Q: What surface does this minibinder cover on its target, an XRE-family HTH transcriptional regulator from Hyphomicrobiales?

Target: MTPHQKALKSALEFRVRLKAARKNVGLTQEELVAIAECSAVTLSKLETGVNRPTYEILVSLAYALDVSPNALIGWDSDPPSQTEAAKKEQLTRLMLLAEHLSDEWIEQLVSIAEKASR

Starting binder: SSRREELEAEMRRYVERAERSTDPEEINFSYLAAALIAFFLGDPRAPEYLDRAAEAYERVMAQR

Modelled complex:
Amino acid sequence: MTPHQKALKSALEFRVRLKAARKNVGLTQEELVAIAECSAVTLSKLETGVNRPTYEILVSLAYALDVSPNALIGWDSDPPSQTEAAKKEQLTRLMLLAEHLSDEWIEQLVSIAEKASR
Amino acid sequence: SSRREELEAEMRRYVERAERSTDPEEINFSYLAAALIAFFLGDPRAPEYLDRAAEAYERVMAQR
């Protein structure tokens, strides 16, 4: 995977990491935006994956959540594992990339999964 | 086996569909379909197909 492809994967998964980090500290979206001094629309678009954070917004959110920016971007210095965790990561990524698809496309993916799993 | 060969052929057809298409949404779907089949086959190309689906996804989002 090229550096650019790694960046795209990081960006795709940012919304999941951000939402998990916010919920871990027990903050609502409204509470987080007050601390990070961003708009509610900005945070909502980040958590739904419509937008990516600017550098300033990423850093503000990391400070507001009291986490390293690496926790939000998913910077992993460990080698990838070929375990059950790696399989779950692939399925999570597939789900995130499929979420915008219409019901017809989703039904086709389900049909493919049913055939392939047998 | 014949089942594995059928699934590999179907996976290849989705890859070819993605390569022929100019519609980012169809490209995204087709690579997701290929990745899904590869995942169930244990084919090491599943991450590669997810990378290509992600590139198409970015094009879909850029049009919004």

A: Mainly a hydrophobic stretch along the target's C-terminal helices, including Leu94, Leu97, Trp105, Leu109 and Ile112, with polar residues at its edges. All structures and binding outcomes here are computed, not measured.

Q: Does the p.Leu50Phe/p.Glu55Gln mutant gain or lose affinity? Binder Leu50 rests against target Gln90, Arg93 and Leu94, while Glu55 grazes target Gln5.

A: It loses a great deal of predicted affinity. Phe50 gives up target Arg93, Gln55 grazes target Lys9 and Glu13, and binder Leu36 leaves target Leu94. The ring may be too bulky here.

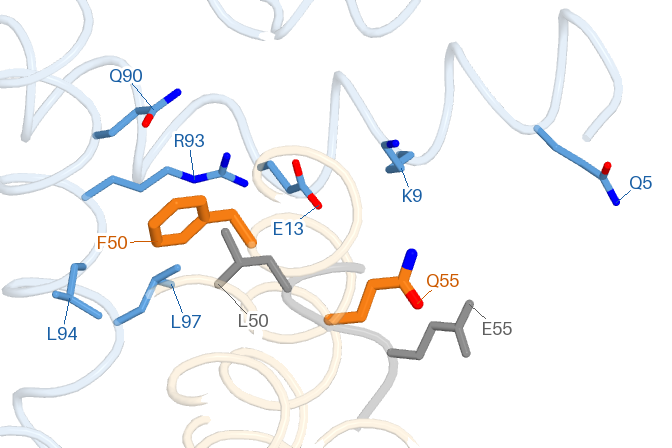
Edits p.Leu50Phe/p.Glu55Gln, with old side chains gray, new ones orange, and target residues including Gln90, Arg93 and Leu94 blue. Each close-up shows one of several predicted models, with close polar atoms joined by dashes; the description keeps to bonds found in a majority of the models.

Q: Does p.Arg3Pro/p.Glu48Tyr/p.Tyr57Ala raise, lower or preserve binding? Arg3 hydrogen-bonds to the target's C-terminal backbone, Glu48 has no stable contact, and Tyr57 meets target Leu12, Leu97 and His100.

A: It lowers predicted binding. Pro3 and Tyr48 make no lasting contact, and Ala57 only brushes target Leu97. Lost hydrogen bonds and lost packing could both contribute.

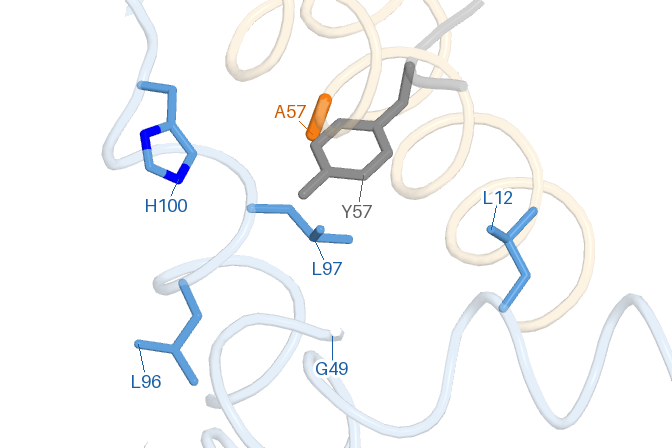
Edit p.Tyr57Ala with target Leu12, Leu97 and His100.

Q: How does p.Asn28Gln/p.Leu36Phe compare with the best design so far? Asn28 hydrogen-bonds to target Leu97's backbone; Leu36 sits against target Leu94, Ile112 and Ala113.

A: It probably underperforms by a wide margin. No reliable binding arrangement emerges, so crowding by Phe36 is only a guess.

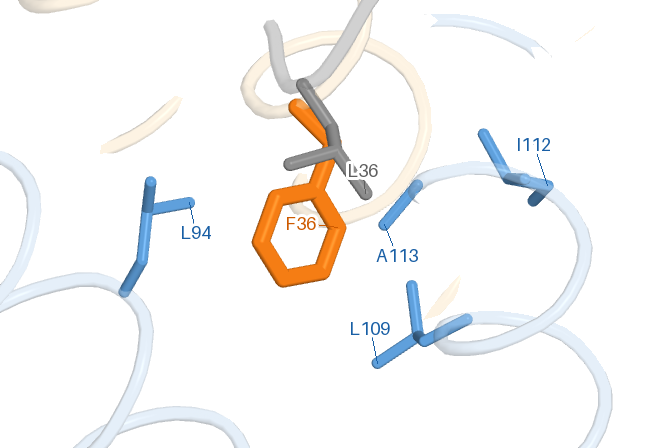
Edit p.Leu36Phe with target Leu94, Ile112 and Ala113.

Q: What does p.Ala33Asp/p.Leu50Val do to affinity? Ala33 skims target Leu109 and Ile112; Leu50 contacts target Gln90, Arg93 and Leu94.

A: Predicted affinity falls sharply, and the binder cannot be placed with confidence. Burying a charge beside hydrophobic residues is plausibly costly.

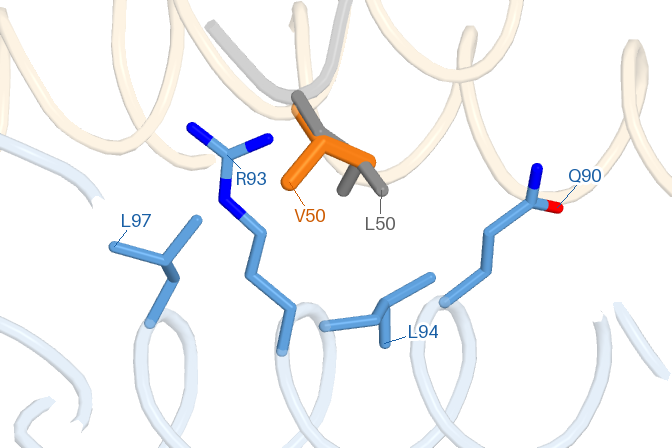
Edit p.Leu50Val, overlaid on the earlier pose, with target Gln90, Arg93 and Leu94.

Q: Does p.Phe40Gln/p.Leu50Val/p.Glu58Ala gain or lose affinity? Besides Leu50, this changes Phe40, which covers target Ala113, Ala116 and Ser117, and Glu58, which touches target Leu8 and pairs with Arg52.

A: It loses heavily in the prediction. Gln40 hydrogen-bonds to target Ala116's backbone but leaves Ala113, Val50 retains only target Arg93, and the salt bridge disappears. Reduced hydrophobic coverage probably outweighs the new bond.

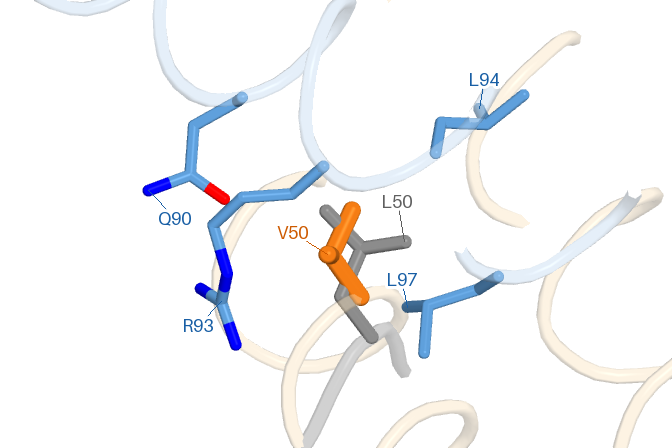
Edit p.Leu50Val with target Gln90, Arg93 and Leu94.

Q: Does p.Asn28Ile/p.Phe29His/p.Ala46Gln raise, lower or preserve binding? Asn28 bonds to target Leu97, Phe29 lies against target Trp105, Gln108 and Leu109, and Ala46 grazes target Gln90.

A: It greatly lowers modelled binding. Ile28 reaches target Leu101, Gln46 meets target Gln90, and binder Arg17 leaves target Trp105. His29 keeps the same partners but may be too polar for them.

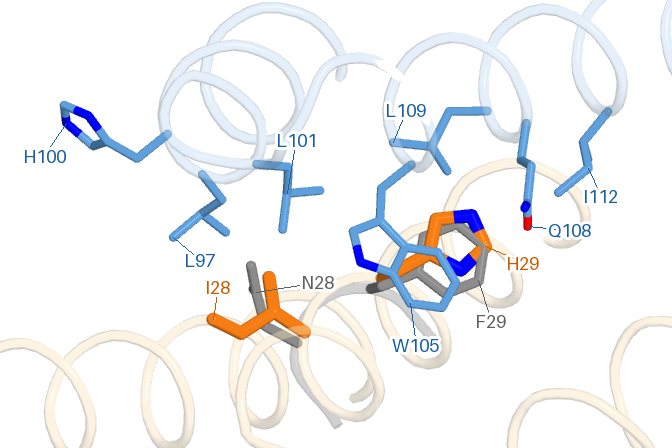
Edits p.Asn28Ile/p.Phe29His with target Leu101, Trp105 and Leu109.

Q: How does p.Asn28Leu/p.Asp51Glu compare? Asn28 has that backbone bond; Asp51 touches target Gln5 and forms a salt bridge with Arg93.

A: It probably matches the best design so far and is not kept. Leu28 trades the bond for packing against target Leu101, while Glu51 keeps the bridge but leaves target Gln5. Gains and losses may cancel.

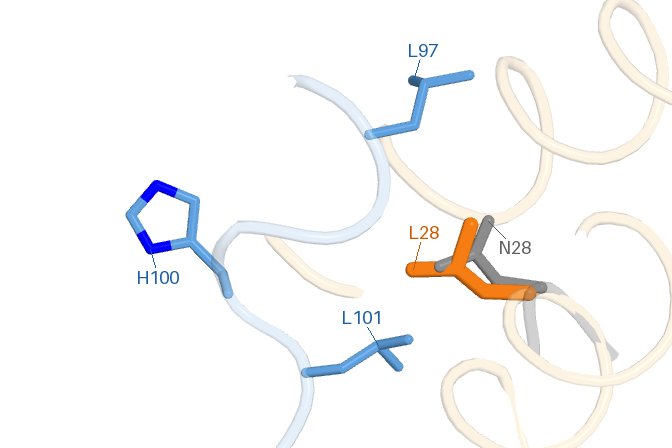
Edit p.Asn28Leu with target Leu97 and Leu101.

Q: What does p.Ala54Tyr/p.Tyr57Val do to affinity? Both old residues contact target Leu97, and Tyr57 also reaches target Leu12 and His100.

A: Predicted affinity is about unchanged, so the starting design stays. Both replacements touch target Leu97, and Val57 keeps target His100. The added ring may offset the removed one.

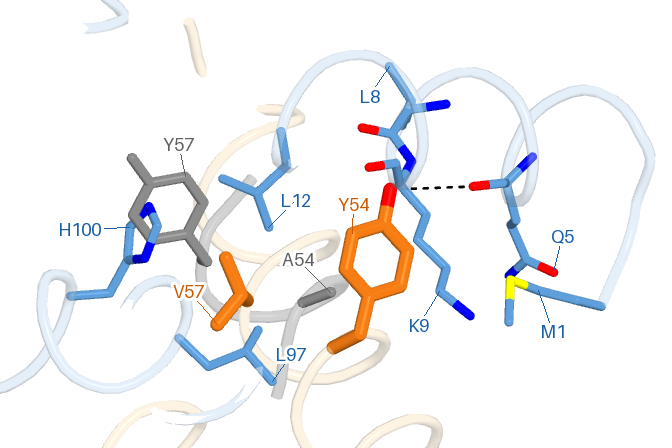
Edits p.Ala54Tyr/p.Tyr57Val with target Leu12, Leu97 and His100.

Q: Does p.Asn28His/p.Pro47Ile gain or lose affinity? Asn28 bonds to target Leu97; Pro47 lightly touches target Gln90 and Arg93.

A: It loses predicted affinity. His28 keeps the bond and adds target Leu101, and Ile47 finds target Pro80. Packing lost elsewhere, against target Trp105, Leu94 and Leu12, may explain the decline.

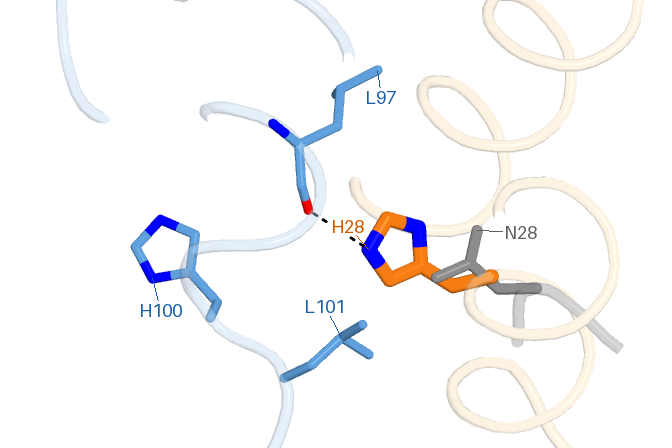
Edit p.Asn28His with target Leu97 and Leu101.

Q: Does p.Glu8Arg/p.Asn28Leu raise, lower or preserve binding? Glu8 has no regular target partner; Asn28 bonds to target Leu97.

A: It raises predicted binding, and both edits carry forward. Leu28 meets target Leu101, binder Phe29 adds target Ile112, and binder Glu25 and Arg64 hydrogen-bond to the target backbone at Ser102 and His100, respectively. These contacts also appear with p.Asn28Leu/p.Asp51Glu, so the difference may lie in keeping Asp51 or in Arg8, though it makes no steady contact.

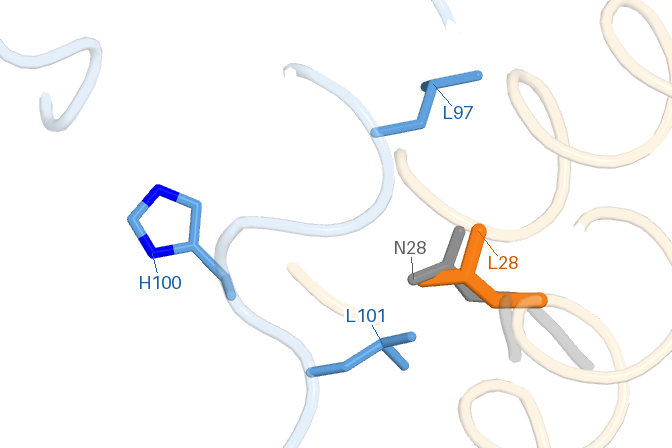
Edit p.Asn28Leu with target Leu97, His100 and Leu101.

Q: How does p.Leu7Ile/p.Phe29Met/p.Met61His compare with that design? Leu7 touches target Ala116, Phe29 spans target Trp105, Gln108, Leu109 and Ile112, and Met61 meets target His100.

A: It probably underperforms badly. Ile7 keeps its partner, His61 loses contact, and Met29 reaches only target Leu101 and Trp105. A flexible chain seems a poor substitute for the broad ring.

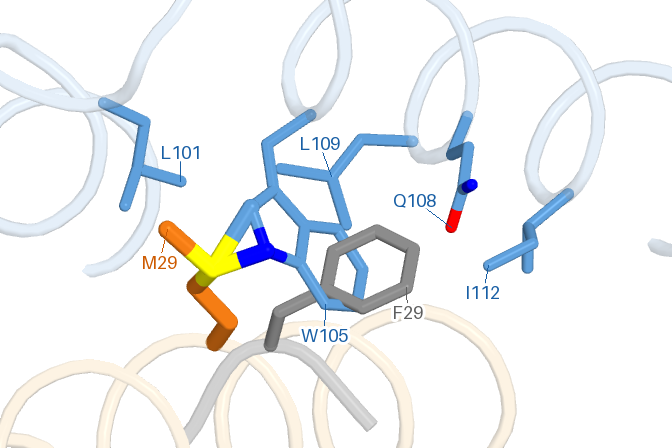
Edit p.Phe29Met with target Leu101, Trp105 and Ile112.

Q: What does p.Phe29Leu/p.Leu36Tyr do to affinity? Phe29 covers the target's Trp105 patch; Leu36 contacts target Leu94, Ile112 and Ala113.

A: Computed affinity drops steeply, with no dependable placement of the binder. Leu29 might underfill its site while Tyr36 overfills its own.

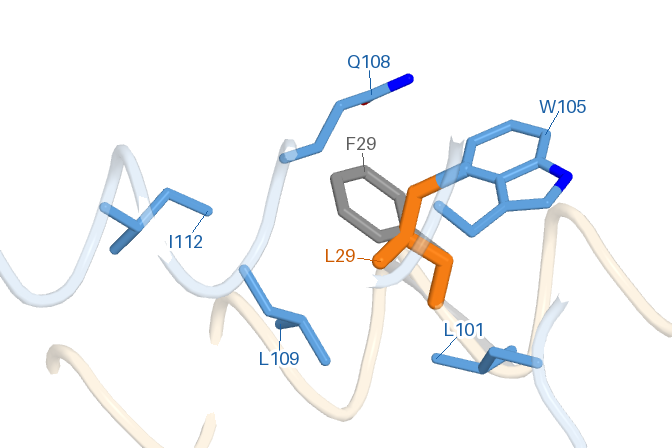
Edit p.Phe29Leu with target Trp105, Leu109 and Ile112.

Q: Does p.Leu50Met/p.Asp51Asn gain or lose affinity? Leu50 lies against target Gln90, Arg93 and Leu94; Asp51 pairs with that arginine.

A: It loses modelled affinity. Met50 leaves target Gln90. Asn51 touches target Met1 and hydrogen-bonds to Arg93, but a neutral amide probably holds arginine less well than an acid does.

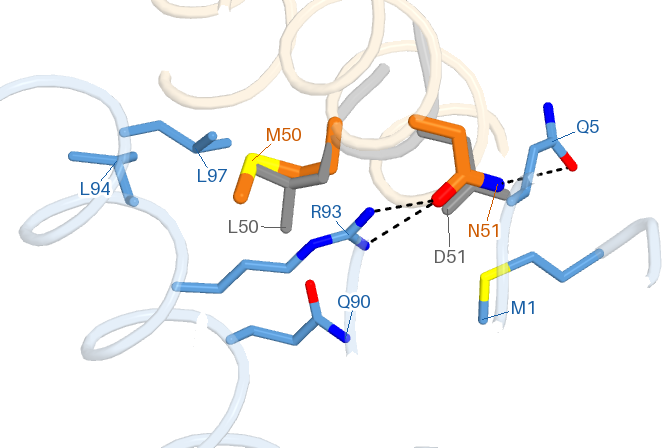
Edits p.Leu50Met/p.Asp51Asn with target Gln90, Arg93 and Leu94.

Q: Does p.Arg17Met/p.Phe29Val/p.Pro47Asn raise, lower or preserve binding? Arg17 and Phe29 both contact target Trp105; Pro47 skims target Gln90 and Arg93.

A: It lowers predicted binding. Asn47 hydrogen-bonds to target Gln90, but Met17 loses contact and Val29 reaches only target Leu101 and Trp105. Thinner packing around that tryptophan is a likely cost.

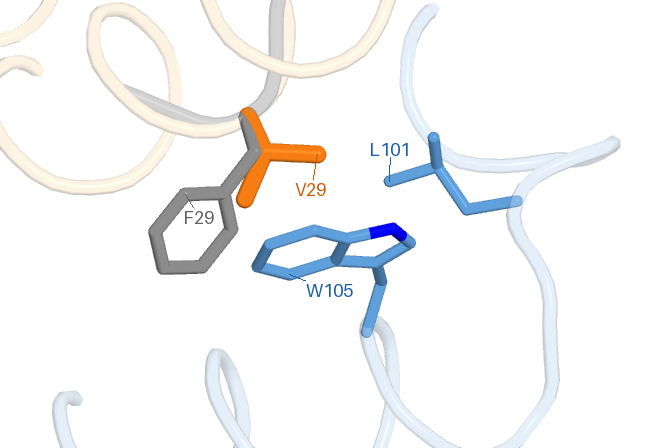
Edit p.Phe29Val, with the old binder overlaid on the new pose, beside target Leu101 and Trp105.

Q: How does p.Leu32Arg/p.Phe39Asp compare? Leu32 nestles among target Leu94, Leu97, Ala98 and Leu109; Phe39 meets target Lys87, Gln90 and Leu91.

A: It probably falls far below the best design so far. No convincing complex is predicted, plausibly because charges replace hydrophobic residues along the binder's middle helix.

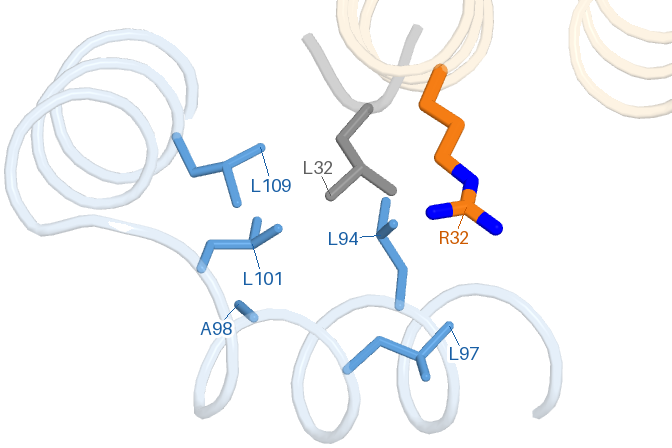
Edit p.Leu32Arg with target Leu94, Leu97 and Leu109.

Q: What does p.Glu26Val/p.Leu50Met do to affinity? Glu26 touches target Trp105; Leu50 touches target Gln90, Arg93 and Leu94.

A: Predicted affinity is much lower. Val26 keeps its partner, but Met50 again leaves target Gln90. Binder Glu25 also loses target Leu101 and Ser102, and Phe29 loses target Ile112, suggesting a wider disturbance.

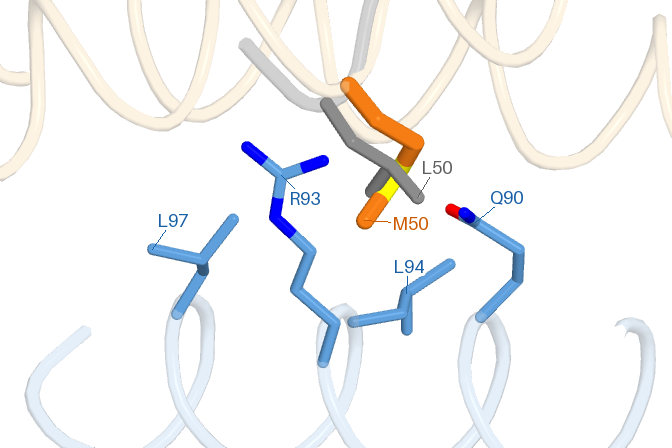
Edit p.Leu50Met with target Gln90, Arg93 and Leu94.

Q: Does p.Ser30Ala/p.Ala46Ile/p.Pro47Asp gain or lose affinity? Ser30 has no lasting contact; Ala46 and Pro47 only graze target Gln90, Pro47 also Arg93.

A: It gains predicted affinity and becomes the best design so far. Ile46 presses against target Gln90 and Asp47 hydrogen-bonds to it, while Ala30 still lacks a partner. Engaging that glutamine probably helps, and alanine may steady the helix, but no edit is isolated.

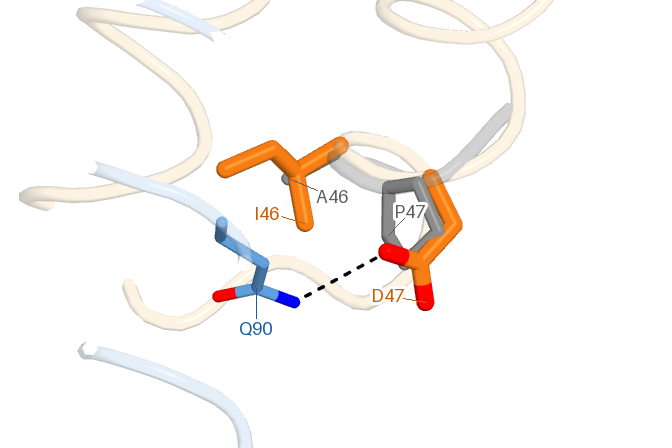
Edits p.Ala46Ile/p.Pro47Asp with target Gln90.

Q: Does p.Arg17Tyr/p.Ala35Val/p.Glu55Ser raise, lower or preserve binding? Arg17 rests on target Trp105, Ala35 brushes target Leu94, and Glu55 now has no stable contact.

A: It lowers computed binding. Val35 packs against target Leu94 and Ser55 stays free, but Tyr17 scarcely reaches target Trp105. Arginine may suit that ring better, perhaps through cation–π attraction.

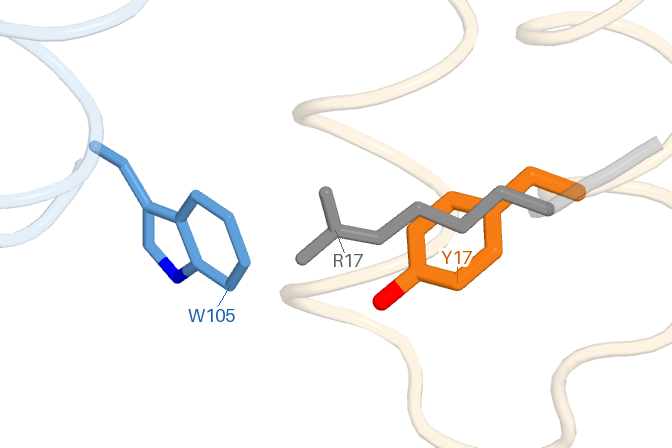
Edit p.Arg17Tyr with target Trp105.

Q: How does p.Leu28Tyr/p.Ala35Glu/p.Glu55Thr compare? Leu28 contacts target Leu101, Ala35 skims target Leu94, and Glu55 has no steady partner.

A: It probably underperforms the best design so far by a large margin. Its placement is uncertain, so contacts cannot explain why, though a charge beside target Leu94 could be unfavorable.

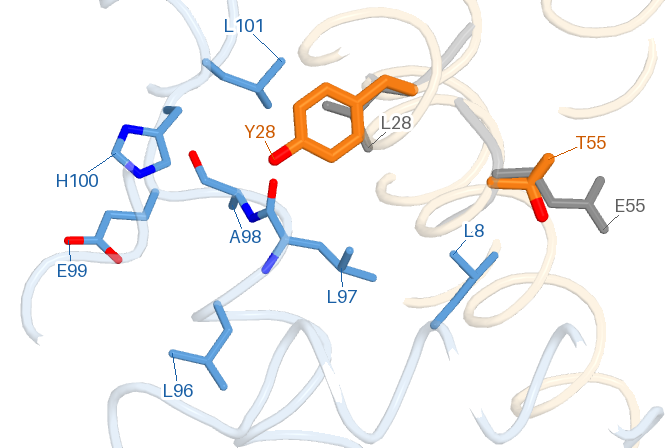
Edits p.Leu28Tyr/p.Glu55Thr, overlaid on the earlier pose, with target Leu8, Leu97 and Leu101.

Q: Which design is best overall?

A: The one carrying p.Glu8Arg/p.Asn28Leu/p.Ser30Ala/p.Ala46Ile/p.Pro47Asp. It is predicted to bind far better than the start, with a confidently modelled interface.

Final binder: SSRREELRAEMRRYVERAERSTDPEEILFAYLAAALIAFFLGDPRIDEYLDRAAEAYERVMAQR

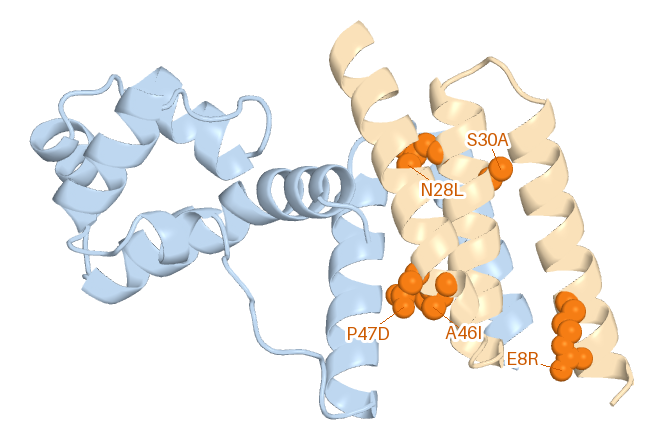
The final complex, with target pale blue, binder pale orange and changed side chains as orange spheres.

Q: What does this target want from a binder?

A: The predictions favor a hydrophobic middle helix: Leu28 against target Leu101, Phe29 across target Trp105, Leu109 and Ile112, and Leu32, Leu36, Phe39 and Phe40 along the adjoining surface. They favor Leu50 against target Gln90, Arg93 and Leu94. At the edges, they favor Ile46 packing and Asp47 hydrogen bonding at target Gln90, acidic Asp51 at target Arg93, Arg17 at target Trp105, and Arg3 bonding to the target's C-terminal backbone.

Since the edits come in combinations, single-position lessons remain inferences. With that caveat, the predictions argue against charges at binder positions 32, 33, 35 and 39, aromatic rings at 36, and replacing Phe29 or Leu50, even with other hydrophobic residues.